# Substitutions in a nanobody directed at a DUF7253 domain-containing protein

Target, a DUF7253 domain-containing protein or one domain of it: MSRFYGAIGFARQEQTAPGVYSDTIVEKDYRGELIQNMVRWDSKDSVNDDMRISNTLSIIADPYSQNHISEMRYVVWLGKKWKITSVTVERPRLKLELGGLYQ

Starting nanobody, numbered sequentially along its chain: EVQLQASGGGLVQAGGSLRLSCAASRSLFRGYTLGWYRQAPGKQRELVASINNDGLRIYPDSVKGRFAISRDNAENTVYLQMNSLKPEDTAVYYCNTADYNGREFWGQGTQVTVSS

In silico complex, binder last:
Amino acid sequence: MSRFYGAIGFARQEQTAPGVYSDTIVEKDYRGELIQNMVRWDSKDSVNDDMRISNTLSIIADPYSQNHISEMRYVVWLGKKWKITSVTVERPRLKLELGGLYQ
Amino acid sequence: EVQLQASGGGLVQAGGSLRLSCAASRSLFRGYTLGWYRQAPGKQRELVASINNDGLRIYPDSVKGRFAISRDNAENTVYLQMNSLKPEDTAVYYCNTADYNGREFWGQGTQVTVSS
């Protein structure tokens, strides 16, 4: 379990003209705890294949994140944007499941 | 106008599983969020799972680890897999969809009863 401090990206949809919508990214910083297991690779494999990535992040929620859960898209970690695939509300925290890279 | 039909409810023993389905009467719009709600007698309707157009799934703590929502856009259907059911999960379950403007469409409910 590792301490986390980093950005979370939200995509807010805005109407820029009648019937025309675009997404605006809002990034805000959050504190929390990242649970990470070591990577287990099986590409033929590997001598060291006894580990798995469990990419779960528990953040301390604020009013913005609580009101914009459906807009959550990615977590910035290790210089990359990681897609958020699931959110469980565990007040006062949000538990985020991370998947692959965010496009 | 969209009509939603929820099905799959029934009587099940505690610890059991059920899978609910919600089918749309016609093709749904890509911009819609889909959700499952439940209402027990004397209580307000509460969210148990939702999934947005990008596939983000949202759950309350009360069902964490036990319920899973999924959608099949080709069949205009959303599913709720309910595992490790408890008597407190007894309720009428409703599916809904909401568009970008917040307009909601609700299905008729399906009864889920969990006996101890």

Every structure and binding outcome described here was predicted by computation rather than measured.

## Serine at 58 and histidine at 100

With serine in place of the binder's Ile58 and histidine in place of Tyr100, predicted binding fell sharply. Ile58, in CDR2, had packed against target Ile69, whereas Tyr100, in CDR3, had no consistent partner. The variant could not be placed reliably on the target. Losing a hydrophobic contact to small, polar serine was a plausible cause, although histidine may have contributed.

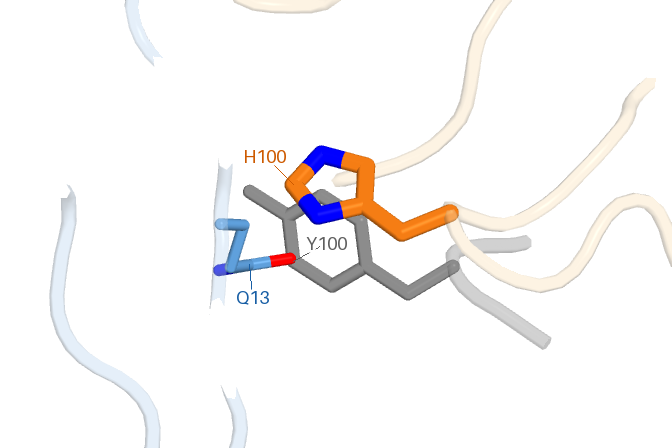
Histidine in place of Tyr100 near target Gln13, overlaid on the earlier pose, with the old side chain gray, the new one orange and target residues blue. The close-ups each come from a single predicted structure, whose polar contacts are dashed; some don't hold up in repeat predictions, and the text doesn't count them.

## Leucine at 58 and histidine at 59

The binder bearing leucine in place of Ile58 and histidine in place of Tyr59 was predicted to bind far worse than the running best. Tyr59 had formed backbone hydrogen bonds with target Val87 and Val89, as paired strands do. Histidine could in principle do likewise, but no dependable pose emerged, and the substitutions' effects could not be separated.

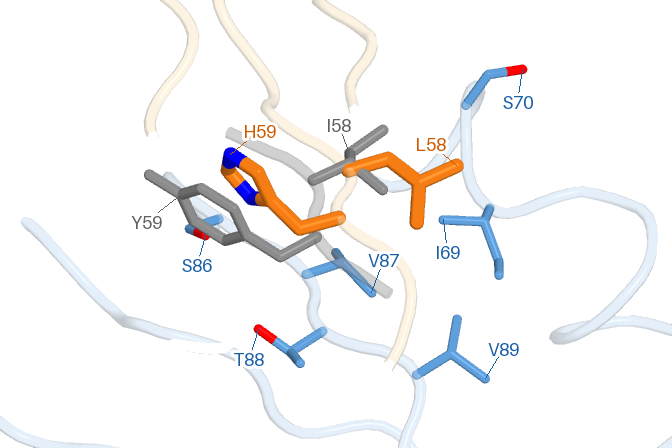
Leucine in place of Ile58 and histidine in place of Tyr59, beside target Ile69, Ser70, Val87 and Val89.

## Valine at 52 and lysine at 98

Valine in place of Asn52, together with lysine in place of Ala98, strengthened predicted binding. In CDR2, Asn52 had hydrogen-bonded to the backbone of target Ser70, and valine packed against that helical residue instead. Position 98, in CDR3, made no lasting contact in either form. A compact nonpolar group may have suited the helix better, though neither substitution was tested alone. Both were carried forward.

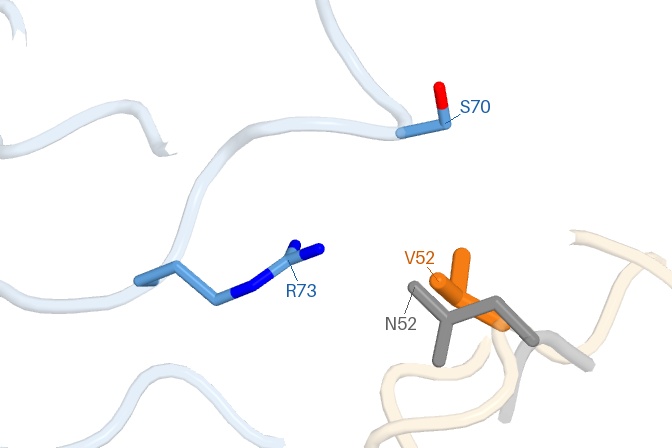
Valine in place of Asn52, with target Ser70 and Arg73.

## Asparagine at 32 and tryptophan at 58

For asparagine in place of Tyr32 and tryptophan in place of Ile58, the prediction was a steep drop in binding. Tyr32, in CDR1, had hydrogen-bonded to the backbone of target Ser70, while Ile58 lay against Ile69 and Ser70. The variant's placement was uncertain. Asparagine may have been too short to reach the helix, or tryptophan too bulky to fit beside it.

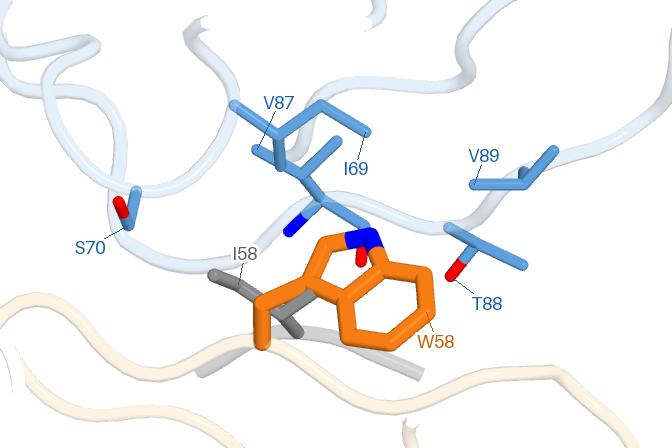
Tryptophan in place of Ile58, with target Ile69, Ser70 and Val87 to Val89.

## Asparagine at 57 and phenylalanine at 100

The variant carrying asparagine in place of Arg57 and phenylalanine in place of Tyr100 was expected to bind much more weakly than the running best. Arg57, in CDR2, had paired its backbone with target Thr85 and Val87 and also hydrogen-bonded through it to Ser86. Tyr100 had rested on target Gln13. Without a trustworthy pose, neither the shorter side chain at 57 nor the missing hydroxyl at 100 could be singled out.

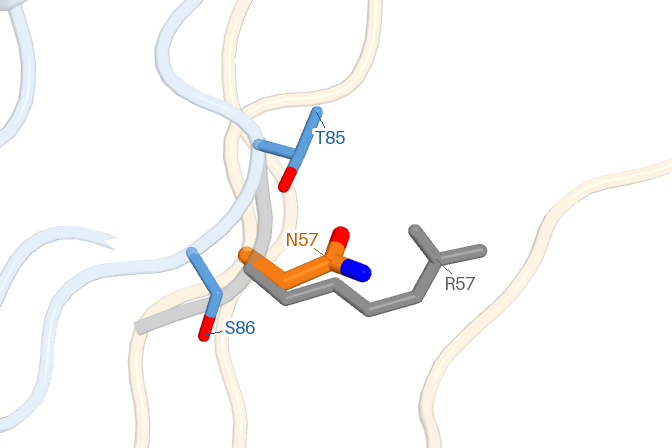
Asparagine in place of Arg57, beside target Thr85 and Ser86.

## Alanine at 32 and asparagine at 57

Placing alanine in place of Tyr32 and asparagine in place of Arg57 greatly weakened predicted binding. Alanine lost the hydrogen bond to target Ser70 and found no replacement. Asparagine retained the backbone pairing with target Thr85 and Val87, but not the bond to Ser86. Strand pairing alone thus appeared insufficient to preserve binding.

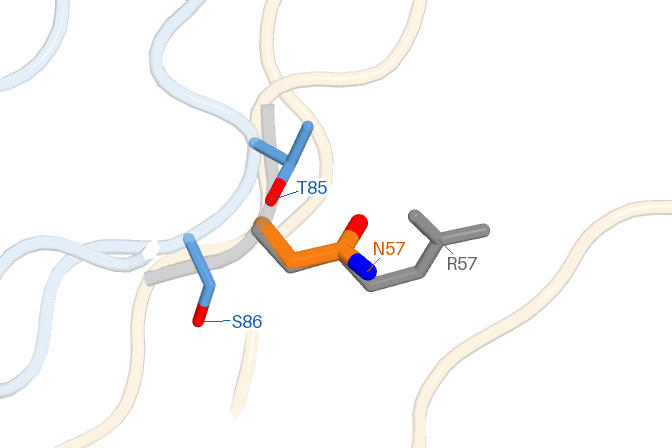
Asparagine in place of Arg57, with target Thr85 and Ser86.

## Leucine at 55 and serine at 57

With leucine in place of Gly55 and serine in place of Arg57, computed binding was far lower. Gly55, in CDR2, had only grazed target Thr85, and the variant had no reliable pose. Glycine permits turns that other residues strain to adopt, so leucine may have distorted the loop. Serine also offered little surface for packing against the target strand.

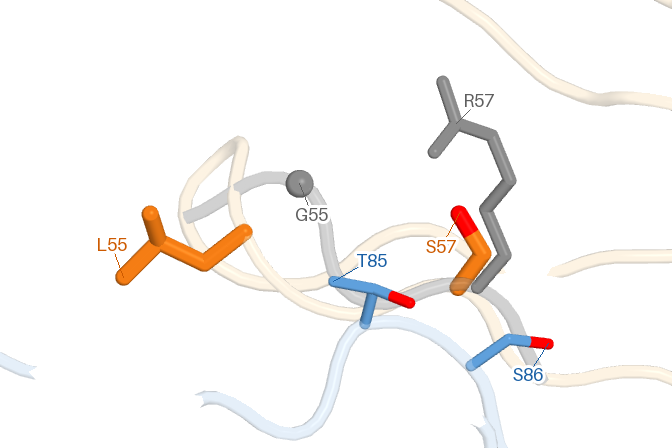
Leucine in place of Gly55 and serine in place of Arg57, near target Thr85 and Ser86.

## Asparagine at 55 and threonine at 58

The binder bearing asparagine in place of Gly55 and threonine in place of Ile58 was predicted to hold the target far less well than the running best. No convincing complex was obtained. Threonine branches like isoleucine but is smaller and polar, which may have suited target Ile69 poorly. The loss of glycine remained an alternative explanation.

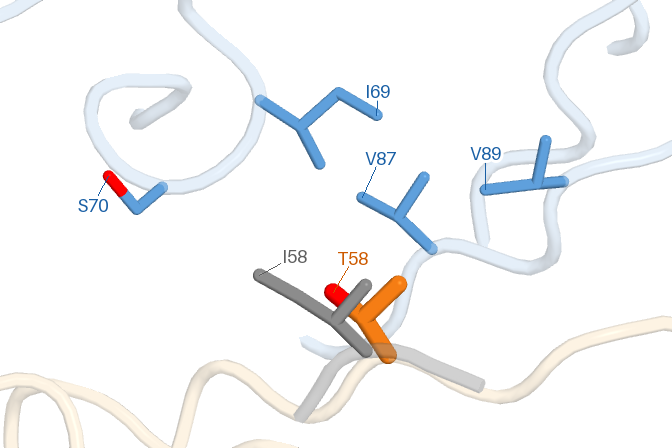
Threonine in place of Ile58, overlaid on the earlier pose, with target Ile69, Ser70, Val87 and Val89.

## Leucine at 58

Leucine in place of Ile58, on its own, weakened predicted binding severely. Leucine still packed against target Ile69 and Ser70 and additionally reached Val87, so the contacts did not explain the loss. Isoleucine branches nearer the backbone and favors extended strands, suggesting that shape mattered here as well as hydrophobicity.

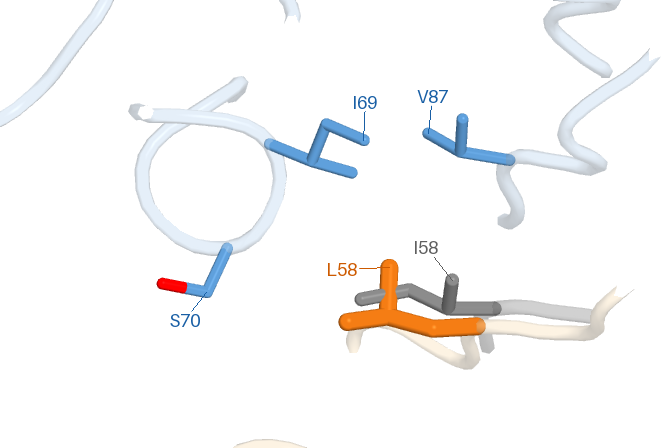
Leucine in place of Ile58, with target Ile69, Ser70 and Val87.

## Glutamine at 57 and proline at 59

The prediction for glutamine in place of Arg57 and proline in place of Tyr59 was a large fall in binding. Both original residues had paired with the target strand running from Thr85 to Val89, and the variant could not be positioned with confidence. Proline lacks a backbone amide hydrogen and probably disrupted that pairing, leaving the effect of glutamine unknown.

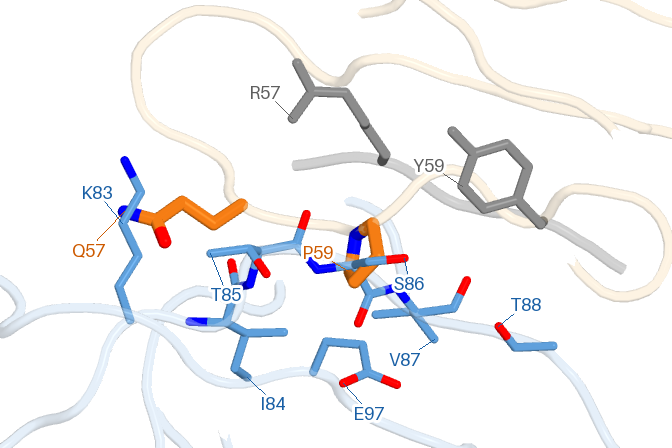
Glutamine in place of Arg57 and proline in place of Tyr59, overlaid on the earlier pose, along target Lys83 to Thr88.

## Leucine at 57

The variant with leucine in place of Arg57 was predicted to bind better than the running best. Leucine kept the backbone pairing with target Thr85 and Val87 and packed against Ser86, to which the binder's framework Lys64 gained a hydrogen bond. Arginine's charge was evidently dispensable. Nonpolar packing may have been the advantage, consistent with the poorer results for asparagine, serine and glutamine, although each of those had accompanied another substitution. Leu57 was retained.

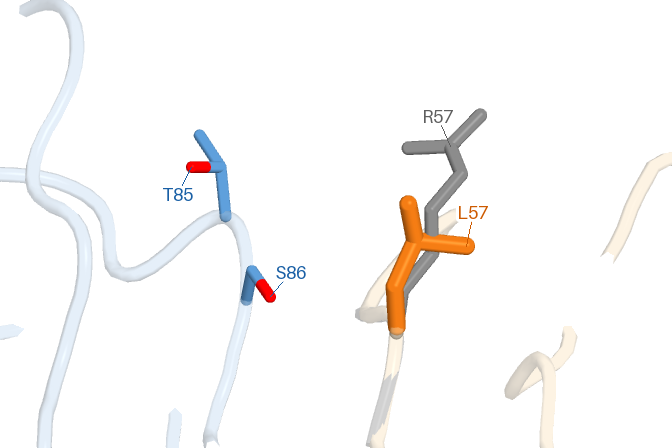
Leucine in place of Arg57, against target Thr85 and Ser86.

## Glycine at 101 and glutamine at 104

Glycine in place of Asn101, combined with glutamine in place of Glu104, improved predicted binding. Neither original CDR3 residue had a stable target contact. Gly101 lightly brushed target Tyr21, Gln104 remained unengaged, and the binder's Tyr32 gained packing against target Gln13. Added flexibility or the removal of a negative charge may have helped the loops settle. Both substitutions entered the running best.

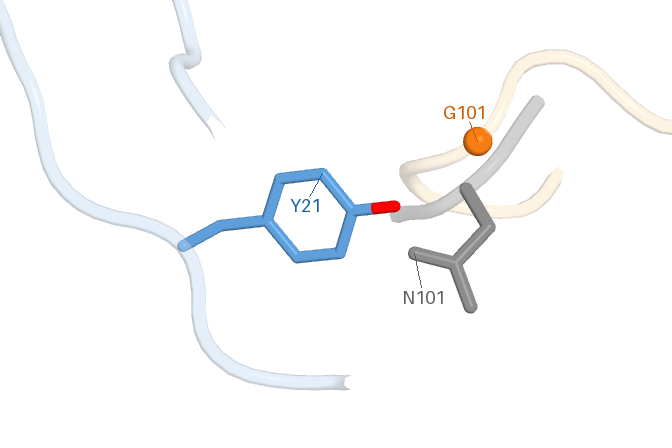
Glycine in place of Asn101, near target Tyr21.

## Proline at 54 and threonine at 99

With proline in place of Asp54 and threonine in place of Asp99, predicted binding declined. Asp54, in CDR2, had packed against target Arg73 and formed a salt bridge with it, and proline did neither. Position 99, in CDR3, had no regular partner before or after. The binder also lost the hydrogen bond from Tyr32 to target Arg73, Leu56 packing on target Val87 and Ile58 packing on target Ser70, suggesting a wider disturbance.

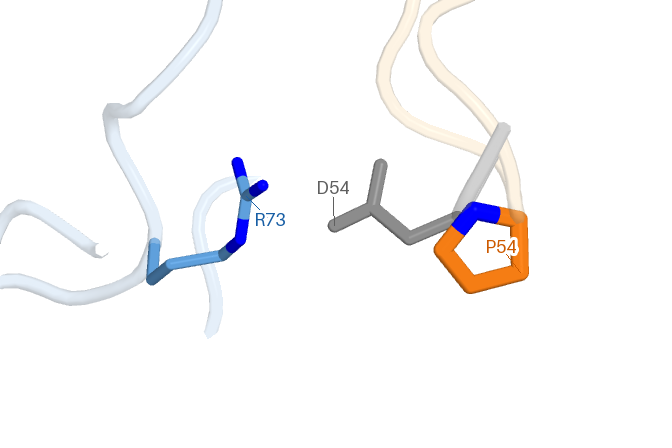
Proline in place of Asp54, with target Arg73.

## Proline at 54

The binder bearing only proline in place of Asp54 was predicted to bind far worse than the running best. Contact with target Arg73 again vanished at positions 54 and 32. Leu56 lost its packing on target Val87, and Leu57 a backbone hydrogen bond to target Ser86. Proline's rigid ring probably reshaped CDR2. The milder decline in the preceding variant suggested that Thr99 had partly compensated, for reasons the contacts did not reveal.

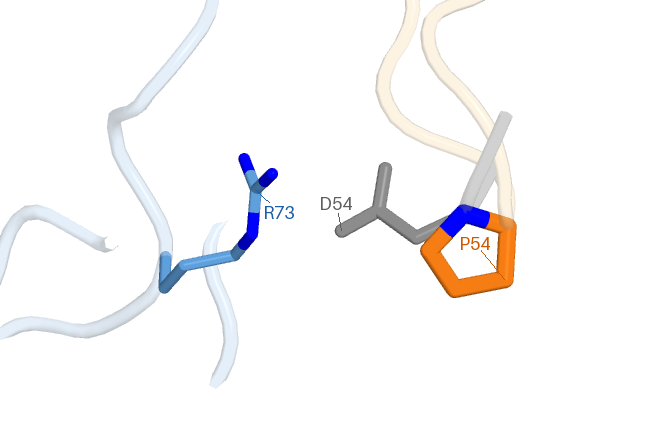
Proline in place of Asp54, beside target Arg73.

## Serine at 32

Serine in place of Tyr32 markedly weakened predicted binding. Tyrosine had packed against target Gln13 and Ser70 and hydrogen-bonded to Arg73 and the Ser70 backbone. Serine maintained none of these contacts, and the binder's Tyr100 lost its packing on target Tyr21. A hydroxyl apparently needed the ring's reach and surface, in keeping with the earlier alanine and asparagine variants.

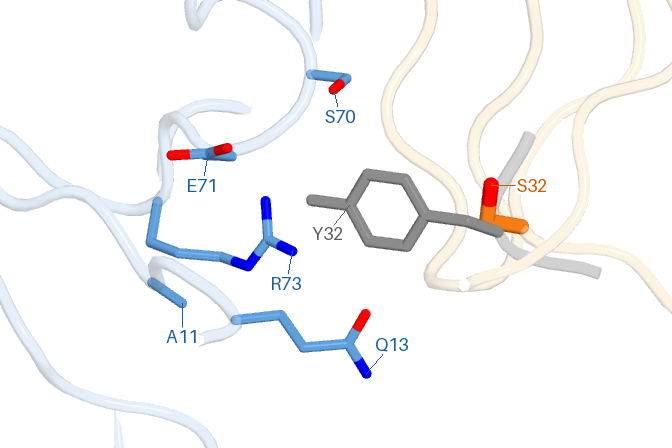
Serine in place of Tyr32, with target Gln13, Ser70 and Arg73.

## Leucine at 58 in the updated background

When leucine in place of Ile58 was tested on the current running best, predicted binding dropped steeply. Isoleucine had packed against target Ile69 and Ser70, whereas this variant yielded no credible pose. The preference for isoleucine therefore appeared to persist despite the intervening substitutions.

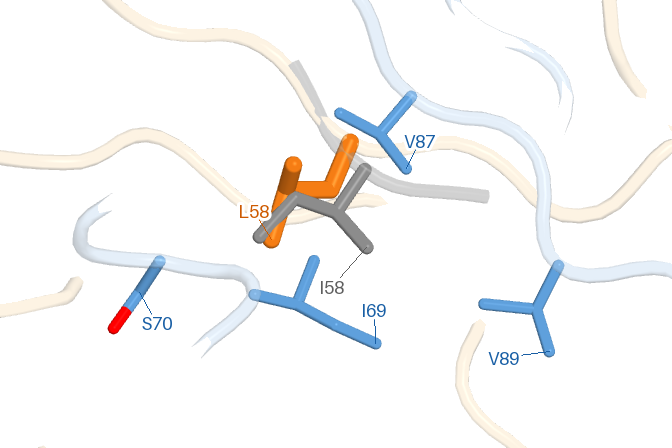
Leucine in place of Ile58, near target Ile69, Ser70, Val87 and Val89.

## Serine at 54 and threonine at 99

The variant carrying serine in place of Asp54 and threonine in place of Asp99 was expected to bind better than the running best. Serine gave up the salt bridge with target Arg73 but still packed against it, and Thr99 made no persistent contact. Leu57 lost its backbone hydrogen bond to target Ser86. The salt bridge thus seemed unnecessary, pointing to backbone constraint or lost packing as proline's drawback. The gain may have come from Thr99, but serine was never tested alone. Both were carried forward.

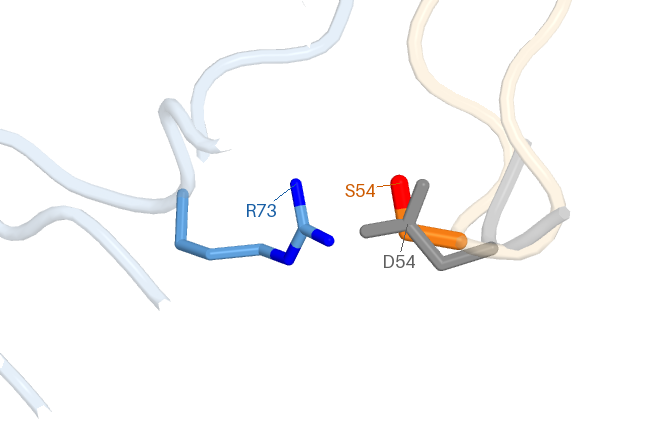
Serine in place of Asp54, against target Arg73.

## Phenylalanine at 31 and proline at 54

Phenylalanine in place of Gly31, with proline in place of Ser54, greatly reduced predicted binding. Gly31, in CDR1, had no steady partner, while Ser54 had packed against target Arg73. The resulting pose was unreliable. The outcome agreed with the other proline variants at 54, although a bulky ring next to the binder's Tyr32 may also have interfered.

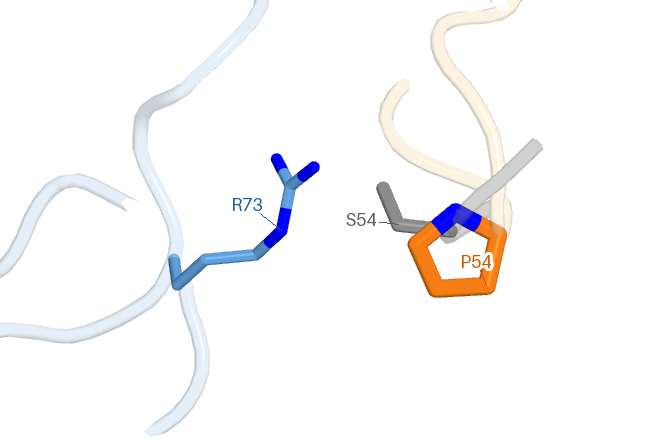
Proline in place of Ser54, overlaid on the earlier pose, with target Arg73.

## The final design and the target's preferences

The best design overall combined Val52, Ser54, Leu57, Lys98, Thr99, Gly101 and Gln104. It was predicted to bind far better than the starting nanobody, through a confidently modelled interface.

Final sequence: EVQLQASGGGLVQAGGSLRLSCAASRSLFRGYTLGWYRQAPGKQRELVASIVNSGLLIYPDSVKGRFAISRDNAENTVYLQMNSLKPEDTAVYYCNTKTYGGRQFWGQGTQVTVSS

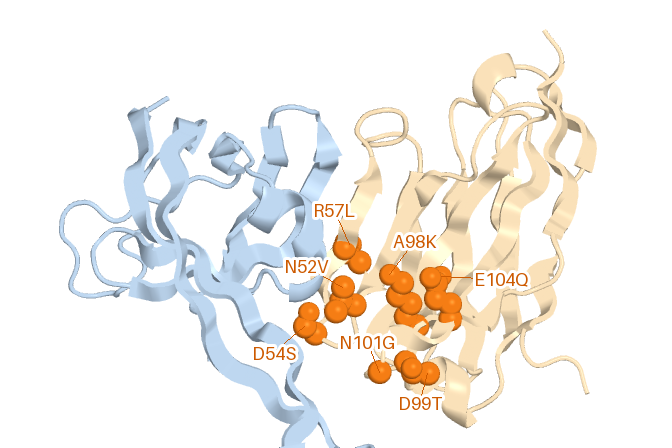
The final complex, with the target pale blue, the binder pale orange and the side chains that differ from the start as orange spheres.

The predictions favored a binder that paired its backbone with the target strand from Thr85 to Val89, through Leu57, Tyr59 and framework Asp61. Nonpolar side chains accompanied this pairing, with Leu56 lying across target Ser70 and Ile84 to Val87, and Leu57 packing on Ser86. The binder's Lys64 contacted target Ser86 and Thr88. Its Asp61 lay close to the like-charged target Glu90, a possible liability that went untested.

At the target helix, the predictions favored isoleucine specifically at binder position 58 and accommodated valine at 52. Position 32 was best served by tyrosine, which spanned target Gln13, Ser70 and Arg73. A small residue at 54 sufficed against target Arg73 without a negative charge, and the binder's Tyr100 added packing on target Tyr21.

The predictions most clearly disfavored shortening Tyr32, exchanging Ile58 even for leucine, and placing proline at 54. Replacing Gly55 or Tyr59, or placing a shorter polar residue at 57, also accompanied large predicted losses, but only in paired substitutions, so those cautions were less certain.